# Substitutions in a nanobody against a DUF402 domain-containing protein

Target, a DUF402 domain-containing protein: MRQRLIDRAKRALIRRLRTRYEMIQPIPTQGMFNFRCHENCVQYVRDRPGERLGIVETIYVDGDFPILHYLVHDLAAGTYREVTLGWLAPQHEYYLIRPVHPSDFDRIHAEFSRARADWAEEFVGWFGRAVLRIKPEDVL

Starting nanobody, numbered sequentially along the chain: QLQLVESGGGLVQAGGSMRLSCAASGSKGRYLTGWHRQAPGKQRELVAAILSDRSGPDDSVKGRFTISRDNTKNTVYLQMNSLKVEDTAVYYCARANMSPDGEEYWGQGTQVTVSS

This is the structural model for those sequences.
């Protein structure tokens, strides 16, 4: 029951991405030995105060796995920089979701966690979350 | 708890080859697995890393080292060719969970010594 509901939520999320969101191709820019994309993006932006840089929420699809993932937004060029997985040359479908406001940079982990929870709640109802104990990280 | 065991190190002459192995025990899943090295008096540096469905060596040793995996054995390999004396170091296997919680696991290290 639990795993089947998780798998349905993932498939439904991927269908939503493919039908309602813009697919983008980020530019591989740097690689890190971690998955803390949200923190990596903030550090990257802070290290470059002379550039017009923002952060965007994306979800990329890896097989049957949607993965919440932040990228740096080059506002001047209109391009997106992969600053976490860049040296792995990711070839995933990336879907652009929304900008991350600069006021959230100082608490970026909390903002990432909130976004993850919001996505999971849209595809896993009360029963899955409360009774089956499905967590946001189970979905994306 | 995930445990990482490196093997395959030792003494080799310059120009030679060596394959390091990193076997994981414990939870399976999607991980970033990487080989790092630390030469005497130097800081630890990333050599190569692999994610569950893709791979690529770090540019610092590009063309001589190849990382690969065998998911049935939960093992990641570092094939090192055309070894140079400057490759002498302790080589560490590490894994980072695909999680924003940032758990990172390190092996004990294996010595690689390249003699001229």
């Amino acid at each position: 029951m639990r795993q089947r509901l998780i798998d349905r939520a993932k498939r439904a999320l991927i269908r939503r991405l493919r039908t309602r969101y813009e697919m983008i191709q980020p530019i591989p820019t740097q690689g890190m030995f971690n998955f803390r994309c949200h923190e990596n993006c903030v550090q990257y932006v802070r290290d470059r105060p002379g550039e017009r840089l923002g952060i965007v929420e994306t979800i990329y699809v890896d097989g049957d796995f949607p993965i919440l993932h932040y990228l740096v937004h080059d506002l001047a060029a209109g391009t997106y920089r992969e600053v976490t997985l860049g040296w792995l040359a990711p070839q995933h479908e990336y879907y652009l979701i929304r900008p991350v406001h600069p006021s959230d940079f100082d608490r970026i982990h909390a903002e990432f966690s909130r976004a993850r929870a919001d996505w999971a709640e849209e595809f896993v109802g009360w029963f899955g979350r409360a009774v089956l104990r499905i967590k946001p990280e189970d979905v994306l | 708890q995930l445990q990482l065991v490196e093997s395959g190190g030792g003494l080799v002459q310059a120009g030679g080859s060596m394959r390091l192995s990193c076997a994981a025990s414990g939870s399976k899943g999607r991980y970033l697995t990487g080989w790092h090295r630390q030469a005497p008096g130097k800081q630890r540096e990333l050599v190569a890393a692999i994610l569950s469905d893709r791979s690529g060596p770090d540019d610092s040793v590009k063309g001589r080292f190849t990382i690969s995996r065998d998911n049935t054995k939960n093992t990641v390999y570092l094939q090192m060719n055309s070894l140079k004396v400057e490759d002498t170091a302790v080589y560490y296997c590490a894994r980072a969970n695909m999680s924003p919680d940032g758990e990172e696991y390190w092996g004990q290290g294996t010595q690689v010594t390249v003699s001229s």

Every structure and outcome here is predicted by a model, and none is measured.

## Trial 1: Arg30Tyr

The binder's Arg30, in CDR1, forms a salt bridge with target Asp62. In simulations of the complex, the Arg30Tyr variant binds far more favorably than the starting design and becomes the running best.

Tyr30 lies against target Phe35, Tyr60, Asp62, Phe65 and Ile67, and hydrogen-bonds to Tyr60 and Asp62. Binder Leu51 also gains contact with target Leu85, and binder Arg54 a hydrogen bond to the target's Leu88 backbone. Tyrosine probably suits this largely hydrophobic patch because its ring fills space while its hydroxyl still satisfies Asp62.

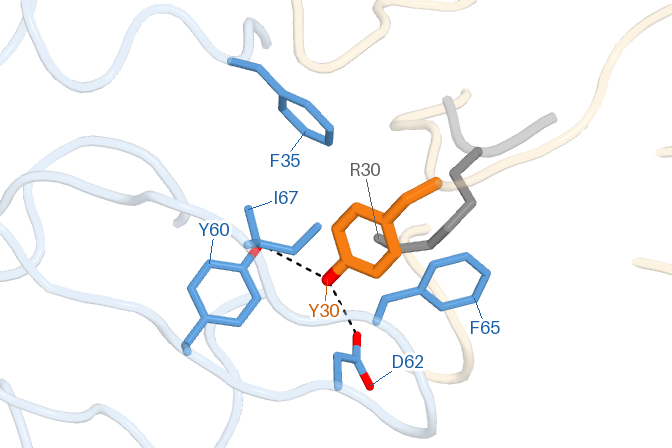
Arg30Tyr, with the old side chain in gray, the new one in orange, and target Phe35, Tyr60, Asp62, Phe65 and Ile67 in blue. Each close-up shows one of several predicted models, with close polar atoms joined by dashes; the text follows the consensus of the predictions, so the two can differ.

## Trial 2: Pro100Gln

Pro100, in the binder's CDR3, rests on target helix residues Phe112 and Arg116. The Pro100Gln variant's predicted grip on the target is looser than before, so proline stays.

Gln100 touches target Glu137 instead. Binder Arg54 shifts toward target Gln91, losing its hydrogen bond to Leu88 and its packing with Ala89 and Pro90. The cost may come from this wider rearrangement more than from the absence of proline itself.

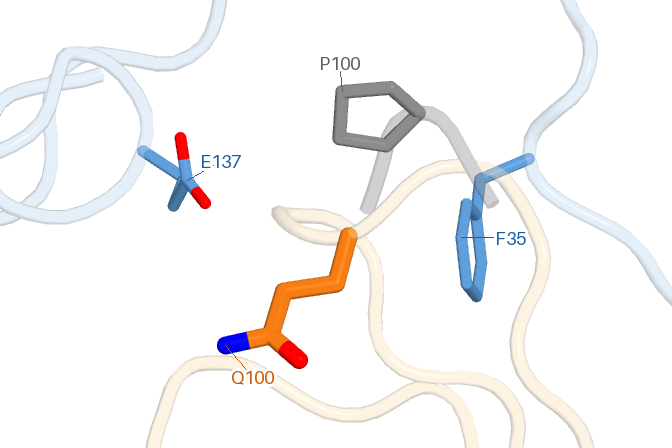
Pro100Gln near target Phe35 and Glu137, with the old binder laid onto the new pose.

## Trial 3: Ser55Thr

The binder's Ser55, in CDR2, only grazes target Trp87 and Leu88. Modelled binding by the Ser55Thr variant surpasses that of the running best, and the substitution is kept.

Thr55 touches the same residues just as lightly, so the contacts do not explain the gain. Its branched side chain may help steady the loop.

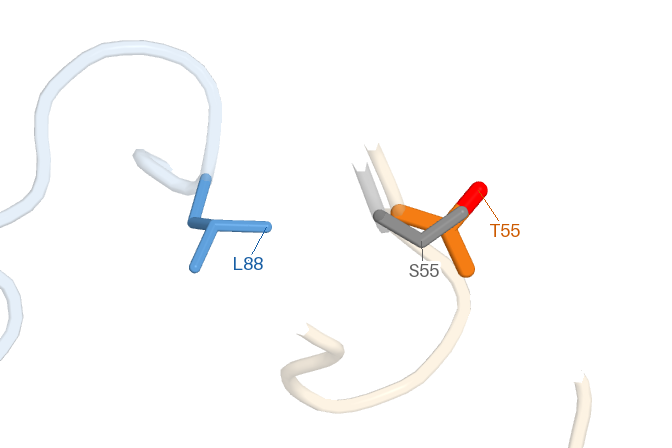
Ser55Thr beside target Leu88.

## Trial 4: Arg54Ser and Ala96Ser

Arg54, in the binder's CDR2, forms a salt bridge with target Asp62, hydrogen-bonds to the Leu88 backbone and lies along Leu88, Ala89 and Pro90. Ala96, in CDR3, brushes target Phe35. As far as predicted binding goes, Arg54Ser with Ala96Ser is highly detrimental, and neither is kept.

Ser54 touches target Leu88 and Gln91 but makes neither the salt bridge nor the hydrogen bond, while Ser96 only skims target Asn34 and Phe35. Losing arginine's reach and charge is the likely cause, although the pair does not isolate it.

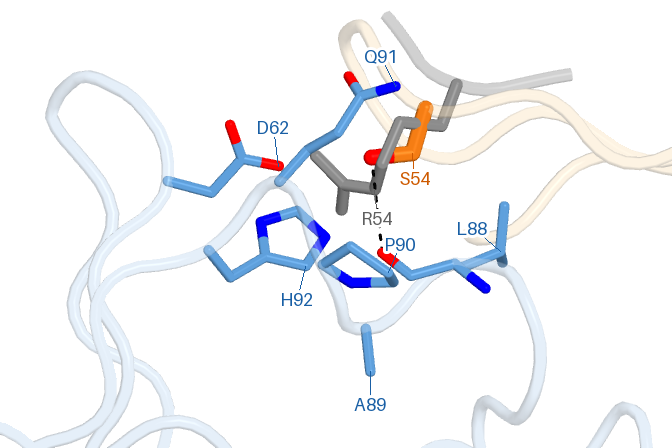
Arg54Ser with target Asp62 and the stretch from Leu88 to His92.

## Trial 5: Leu32Met and Met98Pro

Leu32, in the binder's CDR1, sits against target Phe33 and Phe35. Met98, in CDR3, contacts target Phe35 and Ile67, and its backbone hydrogen-bonds to Arg116. With Leu32Met and Met98Pro, computed binding appears enhanced, and both are carried forward.

Met32 retains the phenylalanine contacts and also reaches target Leu88. Pro98 preserves the contacts of the old methionine, and binder Glu104 gains a salt bridge with target Arg36. A longer, flexible side chain at 32 may fill the interface better, and proline may stiffen CDR3, but their contributions cannot be separated.

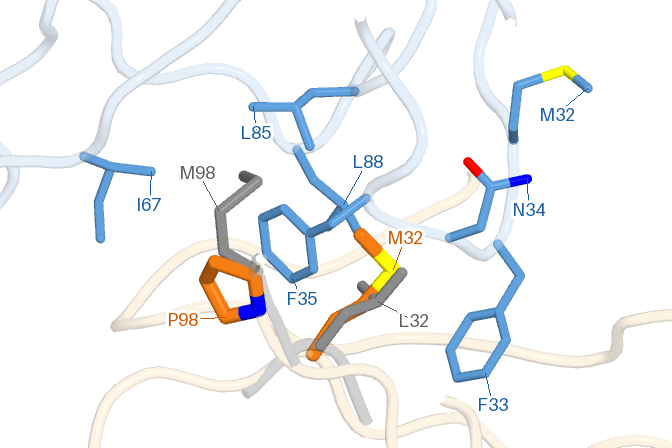
Leu32Met and Met98Pro among target residues including Phe33, Phe35, Ile67 and Leu88.

## Trial 6: Met32Tyr and Arg54Gly

Binder Met32 contacts target Phe33, Phe35 and Leu88, while binder Arg54 engages target Asp62 and the loop from Leu88 to Pro90. The predicted outcome of Met32Tyr with Arg54Gly is a large loss of affinity, so the running best stands.

The model cannot place this variant reliably on the target, leaving no contacts to interpret. Tyrosine may be too bulky at 32, and glycine removes all of arginine's side-chain interactions. Either or both could be responsible.

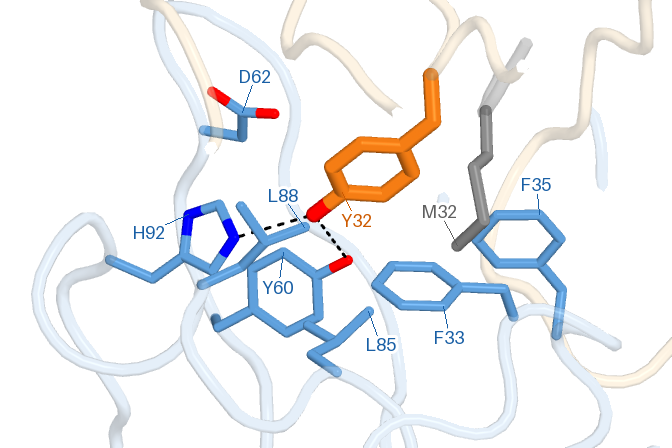
Met32Tyr with target residues including Phe33, Phe35 and Leu88.

## Trial 7: Pro57Tyr and Ala96Ser

Pro57, in the binder's CDR2, lies against target Trp87, and binder Ala96 has only marginal contact with target Phe33, Asn34 and Phe35. In simulations, the variant with Pro57Tyr and Ala96Ser binds about as favorably as the running best, and it is not adopted.

Tyr57 makes little contact with Trp87, whereas Ser96 settles against Phe35. These small changes may cancel, or neither may matter much. Tolerance of Ser96 here points further toward Arg54Ser as the problem in trial 4.

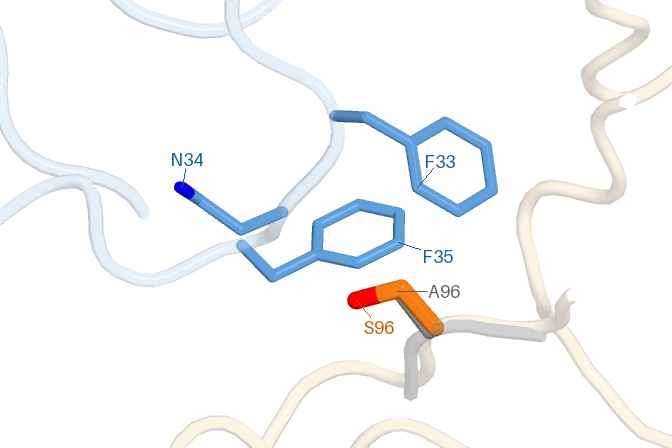
Ala96Ser beside target Phe33, Asn34 and Phe35.

## Trial 8: Ser99Arg

The binder's Ser99, in CDR3, lightly touches target Phe35, His38, Phe112 and Arg116. The Ser99Arg variant's modelled grip is looser than before, so serine stays.

Arg99 reaches target Ile67 and Leu140 and hydrogen-bonds to the Leu140 backbone, but it brings a positive charge close to target Arg116. Binder Pro100 and Asp101 gain contacts, while binder Tyr30 and Leu51 lose target Phe35, and binder Ala49 loses target Phe33. Repulsion and poorer packing around the phenylalanines probably outweigh the additions.

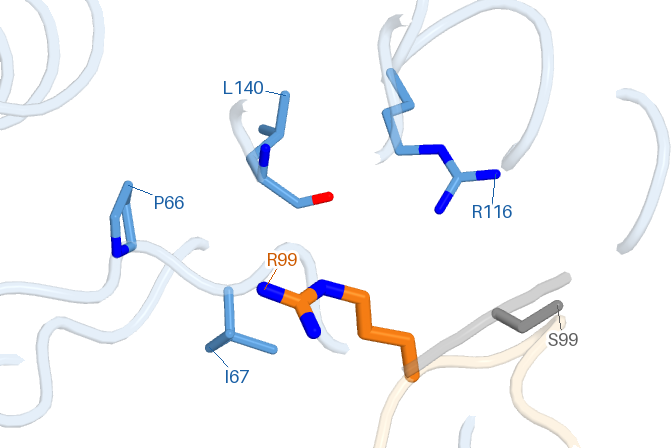
Ser99Arg with target Pro66, Ile67, Arg116 and Leu140.

## Trial 9: Pro57Tyr

Binder Pro57, which rests on target Trp87, is now replaced on its own. Predicted binding by the Pro57Tyr variant resembles that of the running best, which remains unchanged.

Tyr57 again only grazes Trp87. Binder Ala49 picks up target Leu88 as binder Leu51 loses target Leu85. The larger ring apparently finds no useful stacking, even with a tryptophan nearby.

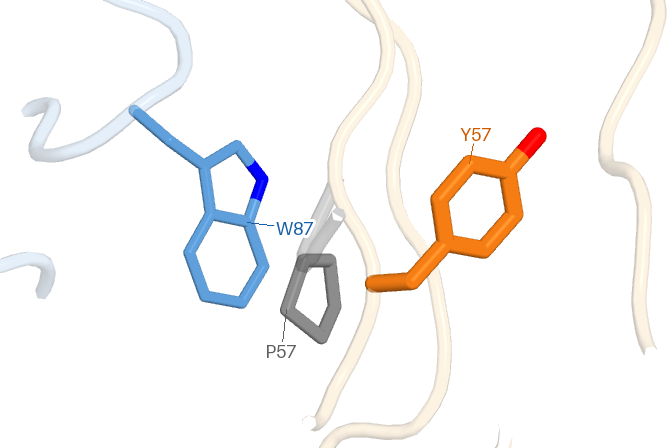
Pro57Tyr beside target Trp87.

## Trial 10: Thr33Asp and Asn97Val

Thr33, in the binder's CDR1, is only just in contact with target Phe33, as is Asn97, in CDR3, with target Phe35. For computed binding, Thr33Asp with Asn97Val is beneficial, and both join the running best.

The new residues remain equally peripheral, so direct contacts offer no explanation. An effect on loop shape is possible, and neither substitution can be credited alone.

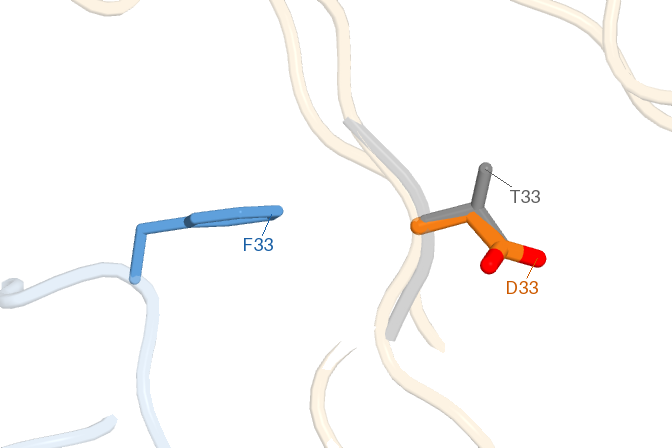
Thr33Asp near target Phe33.

## Trial 11: Pro100Glu

Binder Pro100 now lies against target His109, Phe112, Ser113 and Arg116, and its backbone hydrogen-bonds to His38 and His109. In the presence of Pro100Glu, predicted binding appears essentially unaffected, and proline is retained.

Glu100 forms a salt bridge with target Arg116 and a hydrogen bond with Ser113. Its backbone bonds to target Glu137, although their negative charges sit close together. Elsewhere, some contacts form and others break, including the hydrogen bond from binder Ser52 to target Asp62. The salt bridge, which glutamine cannot make, may help offset the lost packing.

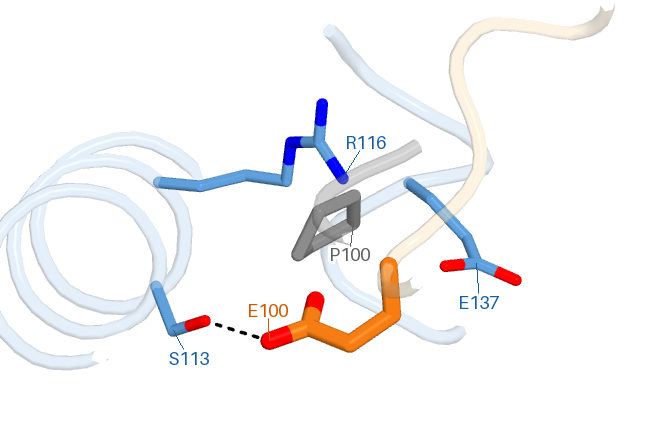
Pro100Glu with target Ser113, Arg116 and Glu137, the old binder being laid onto the new pose.

## Trial 12: Tyr30Trp and Pro98Trp

Binder Tyr30 occupies the patch around target Phe35, Phe65 and Ile67 and hydrogen-bonds to Tyr60 and Asp62. Binder Pro98 shares Phe35 and Ile67, with its backbone bonded to target Arg116. In simulations, the variant with Tyr30Trp and Pro98Trp binds far less favorably than the running best and is set aside.

Trp30 stays in the patch but loses Tyr60 and the hydrogen bond to Asp62. Trp98 extends to target Phe112 and Leu140, trading the Arg116 hydrogen bond for one to the Leu140 backbone. Binder Met32, Leu51 and Arg54 all lose interactions. The bulky rings may crowd the interface, and the missing hydroxyl may add to the cost.

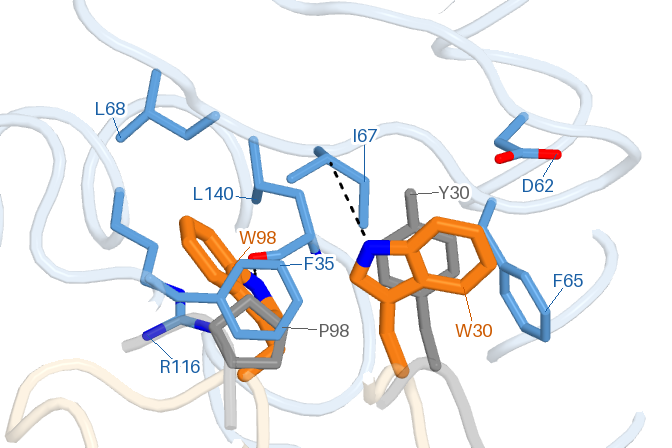
Tyr30Trp and Pro98Trp among target residues including Phe35, Asp62, Ile67, Arg116 and Leu140.

## Trial 13: Ser52Phe

The binder's Ser52, in CDR2, hydrogen-bonds to target Asp62. The Ser52Phe variant's expected grip is about as tight as before, so serine stays.

Phe52 gives up the hydrogen bond and lies against target Asp62, Gly63 and Phe65. The added packing seems to repay the lost polar contact and little more.

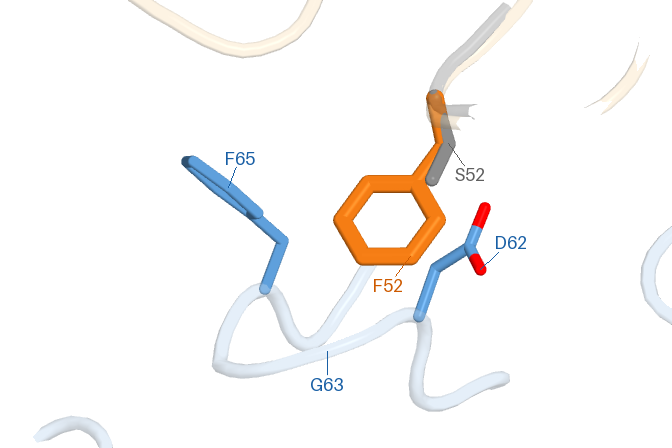
Ser52Phe with target Asp62, Gly63 and Phe65.

## Trial 14: Arg54Ser and Ser99Lys

Binder Arg54 links target Asp62 with the loop from Leu88 to Pro90, while binder Ser99 skims target Phe35, His38, Phe112 and Arg116. With Arg54Ser and Ser99Lys, modelled binding trails far behind that of the running best, and neither is kept.

Ser54 still bonds to the Leu88 backbone and touches Pro90, but loses Asp62 and Ala89. Lys99 reaches target Ile67, Leu140 and the Glu137 backbone, while binder Pro98 and Pro100 lose packing with target Ile67 and His109, respectively. Both substitutions may hurt, since they echo the earlier removals of Arg54 and the long, positive side chain tried at 99.

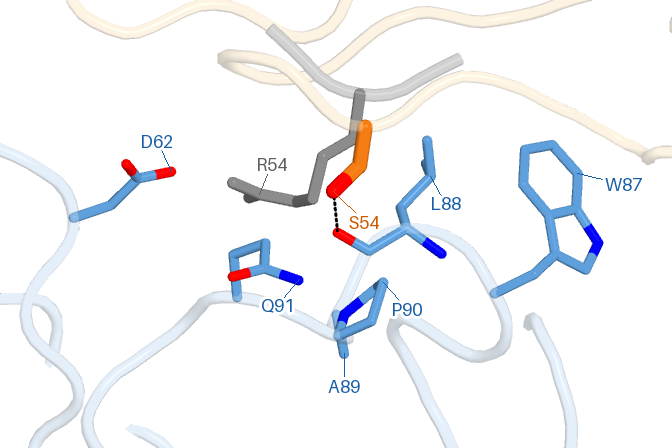
Arg54Ser with target Asp62 and the stretch from Trp87 to Gln91.

## Trial 15: Ser99Ala and Glu104Leu

In the binder's CDR3, Ser99 makes only glancing contacts, and Glu104 forms a salt bridge with target Arg36. The predicted outcome of Ser99Ala with Glu104Leu is no appreciable change in affinity, so the running best stands.

Ala99 contacts target Arg116 and Glu137, and Leu104 exchanges the salt bridge for contact with target Phe33. Binder Pro100 loses target His109 and Phe112 but bonds to Arg116, while binder Asp101 gains contacts with target Arg36 and His109. CDR3 seems to find a different arrangement of similar worth.

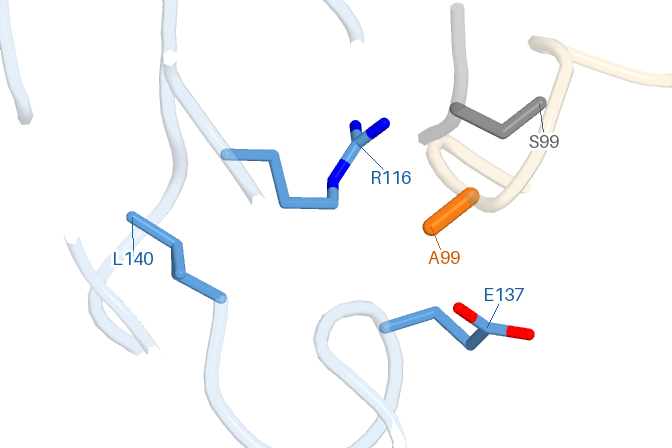
Ser99Ala with target Arg116, Glu137 and Leu140.

## What this target wants from a binder

The best design overall comes from trial 10 and carries Arg30Tyr, Leu32Met, Thr33Asp, Ser55Thr, Asn97Val and Met98Pro. It is predicted to bind far better than the starting design, and its interface is modelled with confidence.

Final sequence: QLQLVESGGGLVQAGGSMRLSCAASGSKGYYMDGWHRQAPGKQRELVAAILSDRTGPDDSVKGRFTISRDNTKNTVYLQMNSLKVEDTAVYYCARAVPSPDGEEYWGQGTQVTVSS

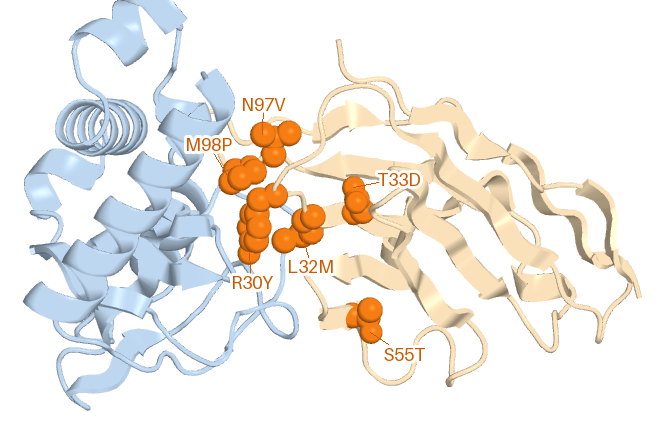
The final complex, with the target in pale blue, the binder in pale orange and the side chains that differ from the start as orange spheres.

The predictions favor close hydrophobic cover of target Phe33, Phe35, Ile67 and Leu88. Binder Met32, Leu51 and Pro98 supply much of it, helped by framework residues His36 and Leu46. They also favor polar partners for target Asp62: tyrosine at binder position 30, which combines an aromatic ring with a hydroxyl, and arginine at 54, which is long enough to engage both that charge and the target's Leu88 to Pro90 loop.

Among the binder's peripheral positions, threonine is favored at 55, as are Asp33 and Val97 together, for reasons the contacts do not reveal. Proline or glutamate serves at 100, facing the target helix, and a small residue suits 99. Positions 52, 57 and 104 tolerate the replacements tried without a predicted gain.

The predictions argue against glutamine at 100, a long positive side chain at 99, and tryptophans at both 30 and 98. Every variant lacking Arg54 also fares far worse, although each carries a second substitution. Extra contacts at the edge of this interface appear to be a poor trade for disturbing its center.